# Shaping a nanobody against an ArsR family regulator

The surface covered by this nanobody, on a bacterial ArsR family transcriptional regulator, is a helical face bordered by loops and by the target's C-terminal tail. It mixes hydrophobic and aromatic side chains with several basic ones. All structures and binding effects described here were computed, and none was measured.

Target sequence: MMSHEGELYRQHVRLSLLRCLVKAADYSLNDSILCDMLRAVRFSVTRDQVRGELYWLAEQGLLRIETYDTITVAVLTERGQDVAIGTASHPGIKRPSAR

Starting nanobody: EVQLVESGGGLVQAGDSLRLSCTASGRTSDINYVAWFRQAPGKEREFVSVIQLFLEITDYADSVRGRFSISADSAKNTVYLQMNSLKPEDTAVYYCAVSRGFVFLGEVSESDFDHWGQGTQVTVSS

Here is the predicted structure of the unmutated complex.
């Protein structure tokens, strides 16, 4: 059974991925850049873990994935943008703290 | 090294608002998180609010959620705590703290923070 802390950590990672994409031009970044950005803010994640979370977010309709050889590109959907900035919520993602 | 200067504290009446400021100087480029903590007389210092600067992700203690708001002005190296609808139980010394590491937002701890300000007194009378 997954721990409460492990679940909260993944929810934090998911929100952070969406927030990185919001800051990007065209709301798009590849998995390598996303991993670097998360590591720069001190997450302990691997590229495989980031890619796994991107696929999960895609299943939720919050981003879509485009694949080019070995590169996974994530692109925010309109719903993903809303969740990232807090105008919508999703149970598997840490809420951006309320205004 | 980093220096933190808090300002904006004072004596106010219940229901009033105050805005606290925390200005950082010195080595500021790798600050990752800024938090506010508070300590009332005879109590342990408790978490109030935190912001992750780059992504602007915020969190709050339940006791202040909806009333307090944390924000940052990166051009001024300043983090603000807007405190609305103040209550006598908000009376405390408020401390600004910074972390260059990871802070687990589900469980914010004093030990996550490397440097602390001297604190500013907020007193809310009934």
């Amino acid at each position: 059974m997954m721990s409460h802390e492990g679940e909260l950590y993944r929810q934090h990672v998911r929100l952070s991925l969406l927030r990185c994409l919001v800051k990007a031009a065209d709301y798009s970044l590849n998995d390598s850049i996303l991993c670097d950005m998360l590591r720069a803010v001190r997450f302990s994640v691997t590229r495989d873990q980031v890619r796994g979370e991107l696929y999960w977010l895609a299943e939720q309709g919050l981003l879509r994935i485009e694949t080019y050889d070995t590169i996974t590109v994530a692109v925010l959907t309109e719903r993903g943008q809303d969740v990232a900035i807090g105008t919508a919520s999703h149970p598997g993602i840490k809420r951006p703290s309320a205004r | 090294e980093v220096q933190l200067v808090e300002s904006g504290g004072g004596l106010v009446q219940a229901g009033d608002s105050l805005r606290l400021s925390c200005t950082a100087s010195g080595r500021t480029s790798d600050i990752n998180y800024v938090a506010w903590f508070r300590q009332a007389p005879g109590k342990e210092r408790e978490f109030v609010s935190v912001i992750q600067l780059f992504l602007e992700i915020t969190d709050y203690a339940d006791s202040v959620r909806g009333r307090f708001s944390i924000s940052a002005d990166s051009a001024k190296n300043t983090v603000y705590l807007q405190m609305n609808s103040l209550k006598p139980e908000d009376t405390a010394v408020y401390y600004c703290a910074v972390s260059r590491g990871f802070v687990f937002l589900g469980e914010v701890s004093e030990s996550d923070f490397d440097h602390w300000g001297q604190g500013t007194q907020v007193t809310v009378s009934s």

Residues are numbered sequentially along each chain, without an antibody numbering scheme. Initially, the binder's CDR2 residues Phe54, Leu55 and Ile57 lay against the target around Arg19 and Val41, while Phe102 and Phe104 of CDR3 met the target near Tyr9. Each mutant was made from, and compared with, the best design so far.

## The CDR loops on the helical face

F104Y/E107H increased predicted affinity and was carried forward. Binder Tyr104 kept the phenylalanine's packing on target Leu8 and Tyr9, though not on Glu5. Binder Glu107 had sat near that same acidic residue, whereas His107 just grazed Leu8. Relief of charge repulsion is a plausible explanation, although the two mutations were not separated.

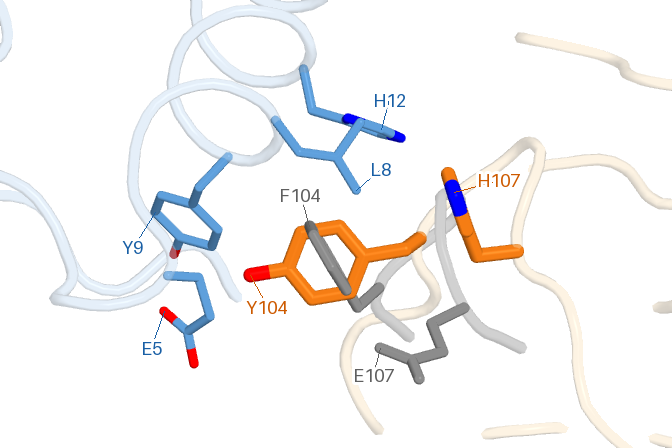
F104Y/E107H beside target Glu5, Leu8, Tyr9 and His12, with old side chains in gray, new ones in orange and target residues in blue. These views use one predicted model apiece and draw its polar contacts as dashes; the text follows the consensus of the predictions, so the two can differ.

With D30W/I57N, predicted affinity decreased sharply, and the complex could not be modelled reliably. Binder Asp30 had only brushed target Arg42, but Ile57 had packed against Leu15 and Arg19. A polar asparagine probably suits that leucine and the arginine's aliphatic stem poorly, though the bulky tryptophan may share responsibility.

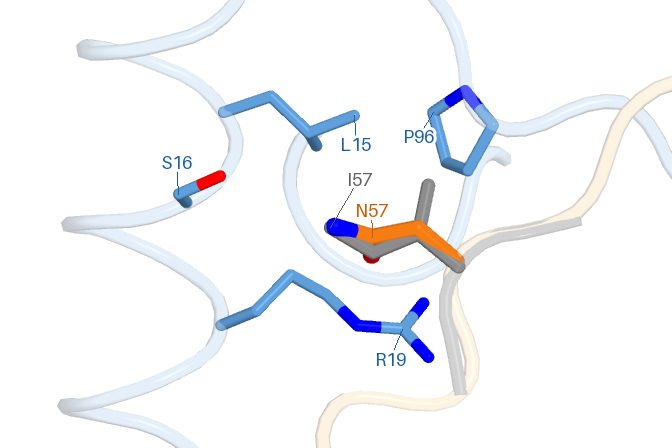
I57N laid onto the earlier pose, near target Leu15, Ser16 and Arg19.

R100L/V103I brought an increase in predicted affinity and became the best design so far. Binder Arg100 had by then been making little contact with target Arg42; Leu100 formed a backbone hydrogen bond to it, as did Asp30. Position 103 remained marginal to target His12. Removing a positive charge near Arg42 may have helped, since a backbone bond does not itself require leucine.

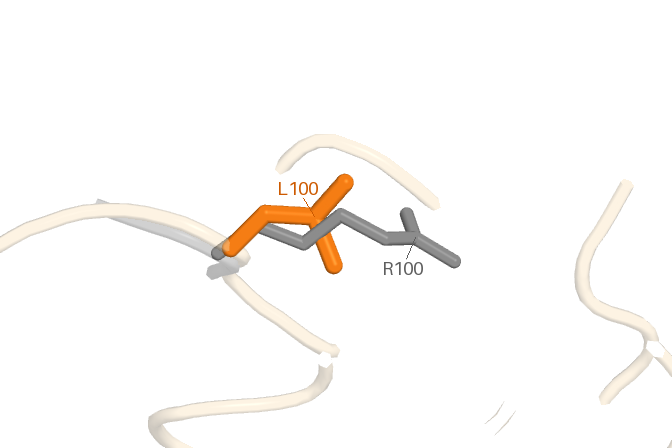
R100L, with no target residue close enough to be drawn.

Predicted affinity fell steeply for F54Y/I57Y, which had no dependable pose. Binder Phe54 had packed on target Lys23, Met37 and Val41, with a backbone hydrogen bond to Lys23. An added hydroxyl there, or a large ring in place of Ile57, may have been hard to accommodate.

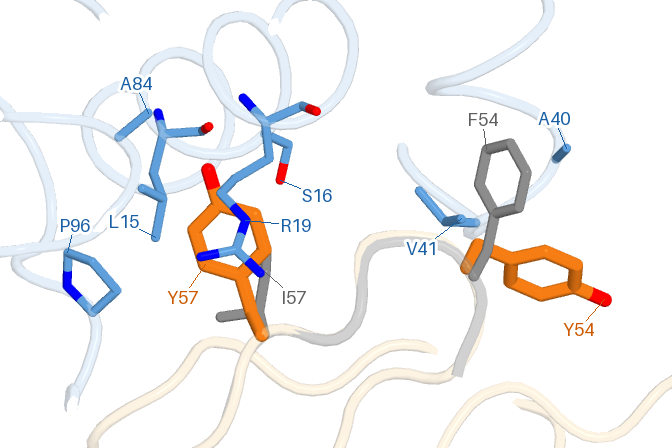
F54Y/I57Y superimposed on the earlier pose, with target Leu15, Arg19 and Val41.

L55S/Y104K also caused a large decrease in predicted affinity and left the binding mode unresolved. Binder Leu55 had covered target Ser16, Arg19 and Cys20, and Tyr104 had rested on Leu8, Tyr9 and His12. Shrinking one side chain and charging the other presumably weakened both patches.

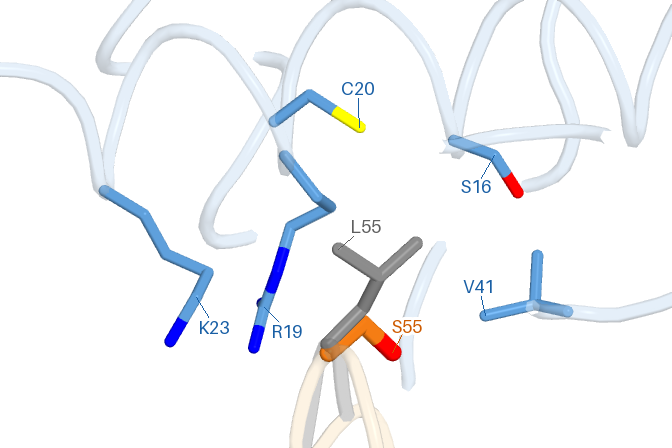
L55S placed on the earlier pose, near target Ser16, Arg19 and Cys20.

For F102W/L105T, the predicted decrease was again large, with no trustworthy complex. Binder Phe102 had nestled among target Tyr9, His12, Arg42 and Phe43, where tryptophan may be too big. Leu105 had hydrogen-bonded to His12 through its backbone, which a β-branched threonine could have repositioned.

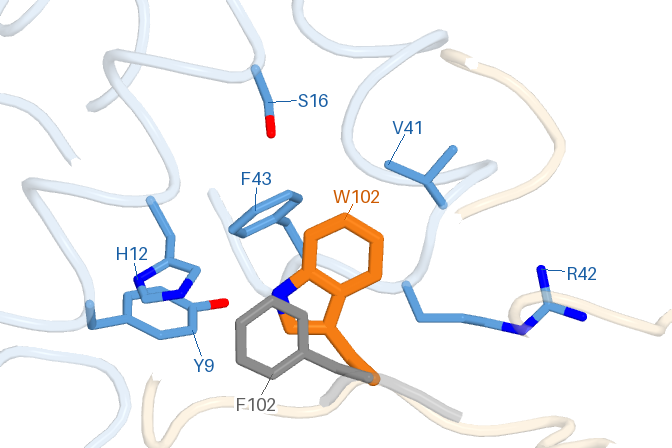
F102W overlaid on the earlier pose, among target Tyr9, His12, Arg42 and Phe43.

## Around the target's Tyr9, His12 and Arg19

Q52L/Y104S greatly decreased predicted affinity. Binder Leu52 packed on target Val41 as glutamine had, but Ser104 held no stable contact, which suggests the missing ring was the larger problem. Hydrogen bonds from binder Thr58 and Arg65 to target Ser97, and from Leu105 to His12, also disappeared. New contacts with target Ser16 and Lys94 did not compensate.

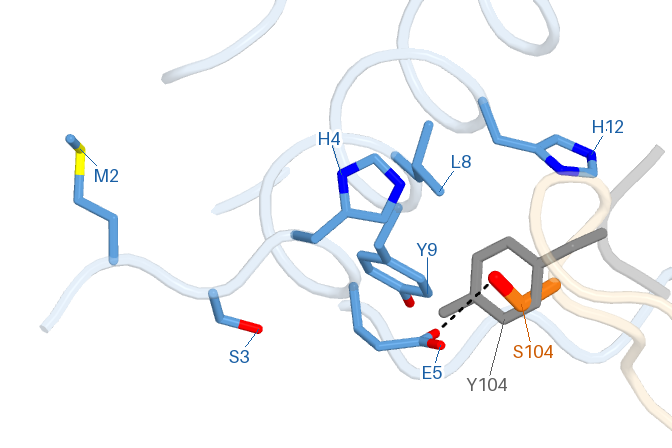
Y104S beside target Leu8, Tyr9 and His12.

A large drop in predicted affinity followed G101D/F102Y. Binder Tyr102 kept the phenylalanine's packing partners and added a hydrogen bond to target His12, while Asp101, like glycine, scarcely reached Arg42. Binder Ile57 gained packing too, but the bonds from Asp30 to target Arg42 and from Thr58 and Arg65 to Ser97 were lost. A local gain can thus accompany a poorer interface overall.

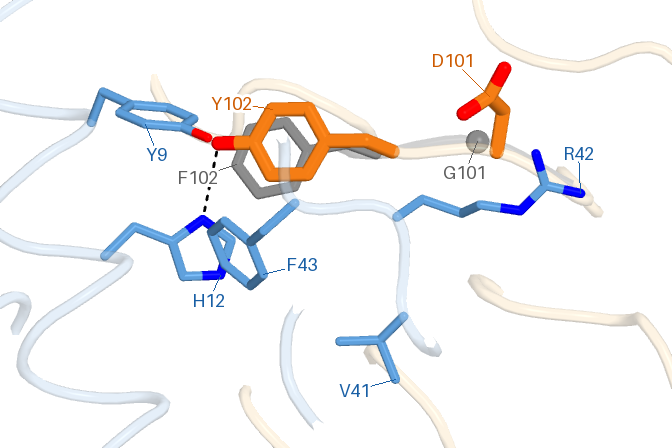
G101D/F102Y with target Tyr9, His12, Arg42 and Phe43.

F54I/L105Y lowered predicted affinity severely, and no convincing pose emerged. Isoleucine lacks the flat ring that binder Phe54 laid across target Met37 and Val41, and a tyrosine at 105 may have crowded the backbone's approach to target His12.

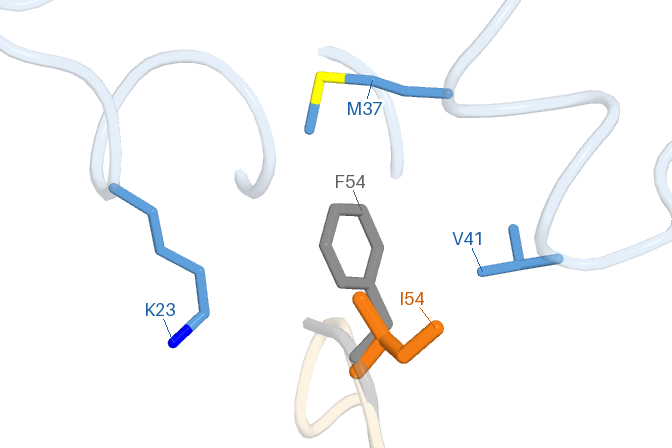
F54I near target Lys23, Met37 and Val41.

Predicted affinity decreased greatly with I57S/Y104G, whose placement was uncertain. The mutations stripped away hydrophobic side chains that had covered target Leu15 and Leu8, respectively, probably leaving too little surface to bury.

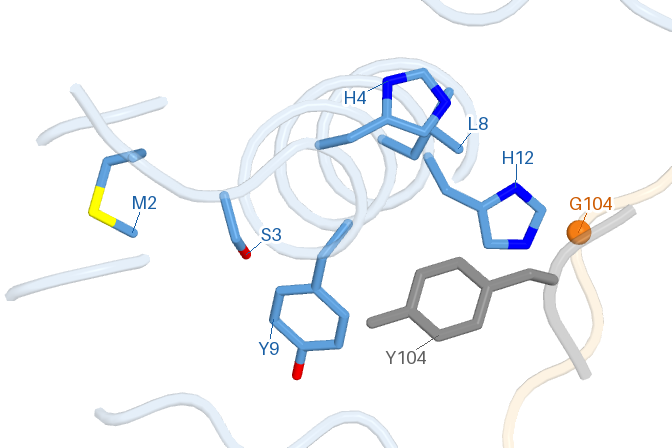
Y104G opposite target Leu8, Tyr9 and His12.

I57D/G101Y gave another steep decrease in predicted affinity, without a reliable model. Aspartate might seem a natural partner for target Arg19, but binder Ile57 had met that residue and Leu15 through packing. Replacing Gly101 may also have restricted the CDR3 backbone.

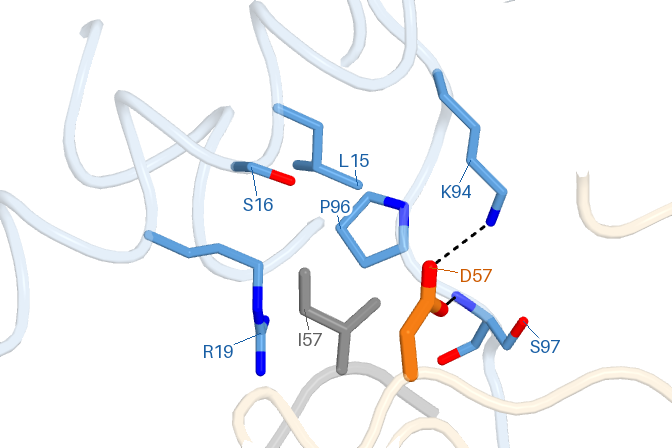
I57D near target Leu15, Arg19 and Lys94.

With I103Q/Y104V, predicted affinity was far lower and the pose undetermined. Binder Ile103 had hardly touched target His12, so the likelier cause was valine's inability to span Leu8, Tyr9 and His12 as tyrosine had.

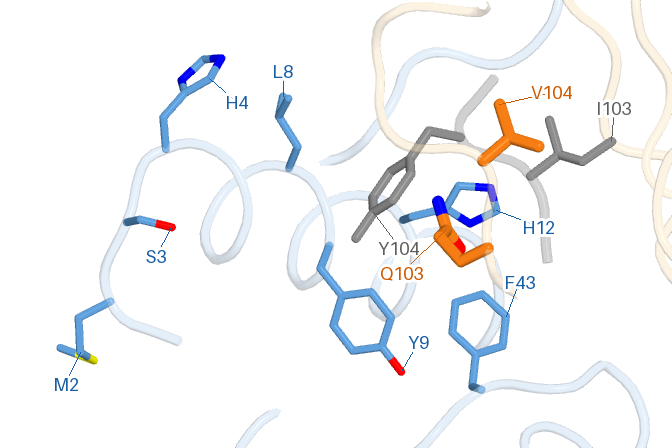
I103Q/Y104V beside target Leu8, Tyr9, His12 and Phe43.

L55R/F102Y produced a large predicted decrease and no credible complex. It put a positive charge where binder Leu55 had packed on target Arg19, inviting repulsion. Tyr102 had now appeared in two unfavorable mutants, though never alone.

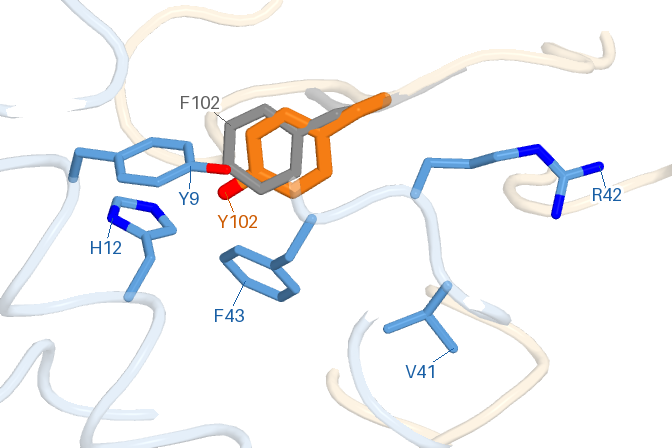
F102Y laid onto the earlier pose, among target Tyr9, His12, Arg42 and Phe43.

Predicted affinity dropped sharply for I57P/H107R, which could not be placed with confidence. Proline may have distorted CDR2 where it met target Leu15 and Arg19. Binder His107 had only skimmed target Leu8, so its contacts say little about the arginine.

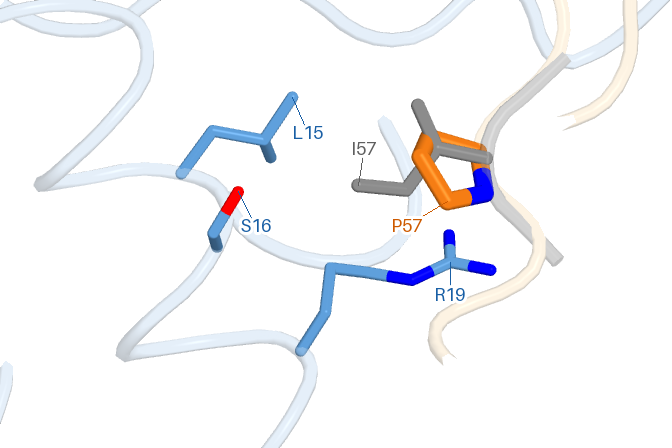
I57P on the earlier pose, beside target Leu15, Ser16 and Arg19.

G101Q/Y104M decreased predicted affinity, though more moderately. Binder Met104 retained packing on target Leu8 and Tyr9 but lost His12, suggesting that a long hydrophobic chain partly replaces the ring. Gln101 remained peripheral. Binder Asp59 gained a salt bridge to target Lys94, while backbone hydrogen bonds with target Arg19, Arg42 and Ser97 were lost.

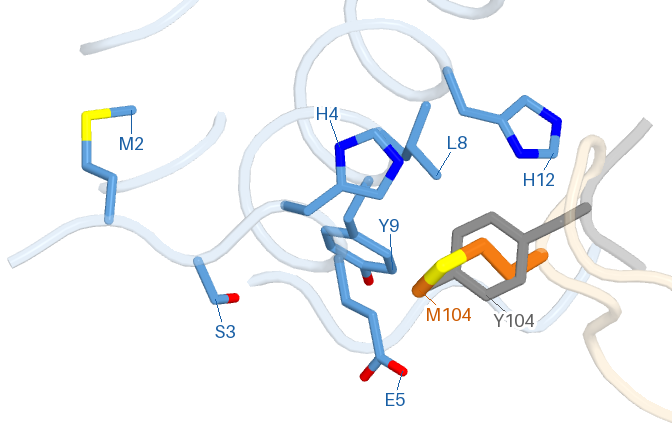
Y104M against target Leu8, Tyr9 and His12.

## The target's chain ends

I57L/T58Y increased predicted affinity and was adopted as the best design so far. Binder Leu57 preserved the packing on target Leu15 and Arg19. Tyr58 gave up threonine's side-chain hydrogen bond to target Ser97 but kept a backbone bond and packed on Arg99, a reasonable partner for an aromatic ring. Binder Asp30 also formed a salt bridge with target Arg42. Neither mutation can be credited alone.

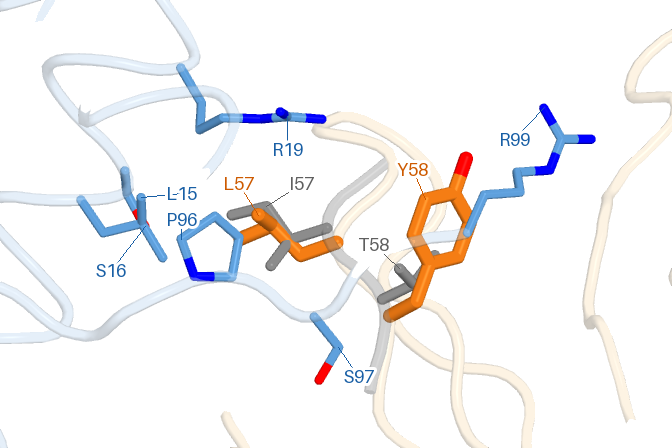
I57L/T58Y with target Leu15, Arg19, Ser97 and Arg99.

Y58H/H107W led to a large decrease in predicted affinity. Binder His58 only grazed target Ser97 and Arg99, and the backbone bond from Phe54 to target Lys23 vanished. Trp107 packed on target Leu8, as histidine had in the preceding design, so a weaker hold on the tail is the more evident explanation.

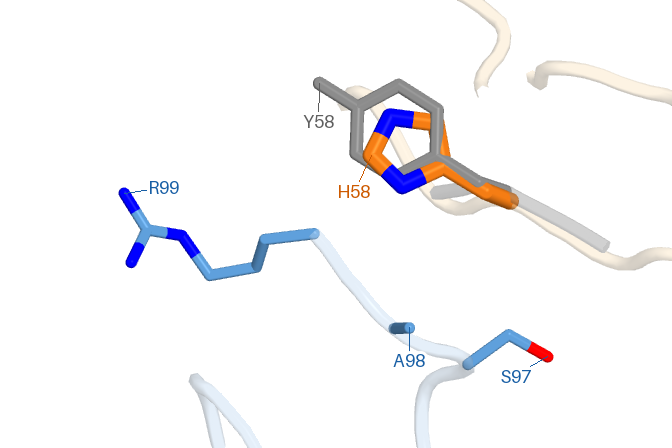
Y58H near target Ser97, Ala98 and Arg99.

For Y104P/L105I, predicted affinity fell greatly and no reliable pose was found. Binder Tyr104 had by then packed on target His4, Leu8, Tyr9 and His12 and hydrogen-bonded to the His4 backbone. Proline could not offer that reach, and either mutation may have disturbed the backbone bond from position 105 to His12.

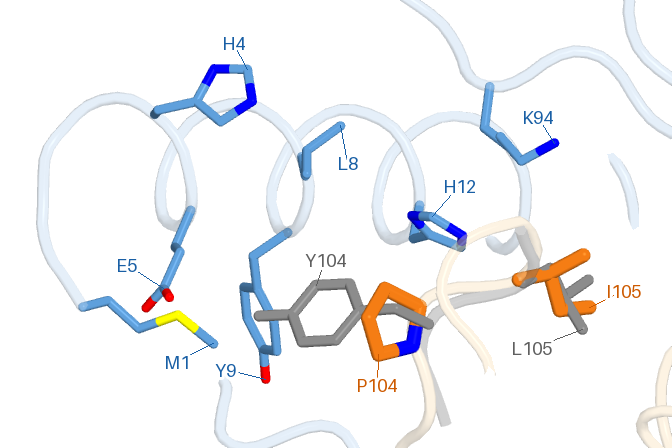
Y104P/L105I beside target His4, Leu8, Tyr9 and His12.

## What the target asks of a binder

The best design overall carried T58Y/I57L/R100L/V103I/F104Y/E107H. Its predicted affinity was far higher than that of the starting nanobody, and its interface was modelled with confidence.

Final nanobody: EVQLVESGGGLVQAGDSLRLSCTASGRTSDINYVAWFRQAPGKEREFVSVIQLFLELYDYADSVRGRFSISADSAKNTVYLQMNSLKPEDTAVYYCAVSLGFIYLGHVSESDFDHWGQGTQVTVSS

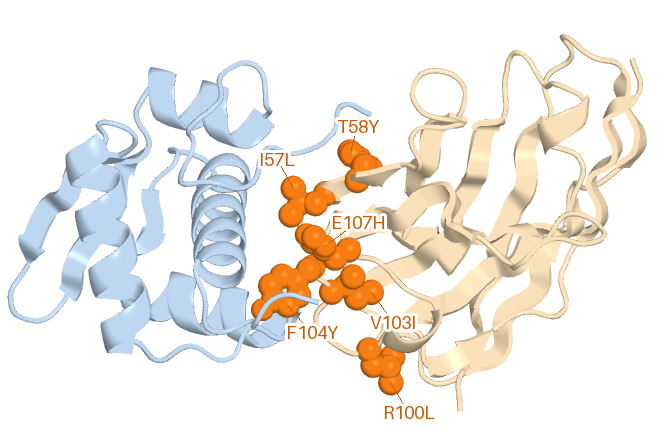
The final complex, with the target in pale blue, the binder in pale orange and side chains that differ from the start as orange spheres.

The predictions favor a hydrophobic CDR2: phenylalanine at 54 over target Met37 and Val41, leucine at 55 against Ser16, Arg19 and Cys20, and leucine or isoleucine at 57 against Leu15. Tyrosine at 58 suits the tail around Arg99. In CDR3, they favor phenylalanine at 102 among target Tyr9, His12, Arg42 and Phe43, and an aromatic ring at 104 across Leu8 and Tyr9, with Gly101 and Leu105 retained. Target Arg42 appears to suit an acidic partner at 30 and an uncharged neighbor at 100.

The predictions argue against small or charged replacements at 55, 57 and 104, larger rings at 54 and 102, proline at 57 or 104, and an acid at 107 near target Glu5. Because every mutant carried two mutations, these preferences remain inferences about individual positions.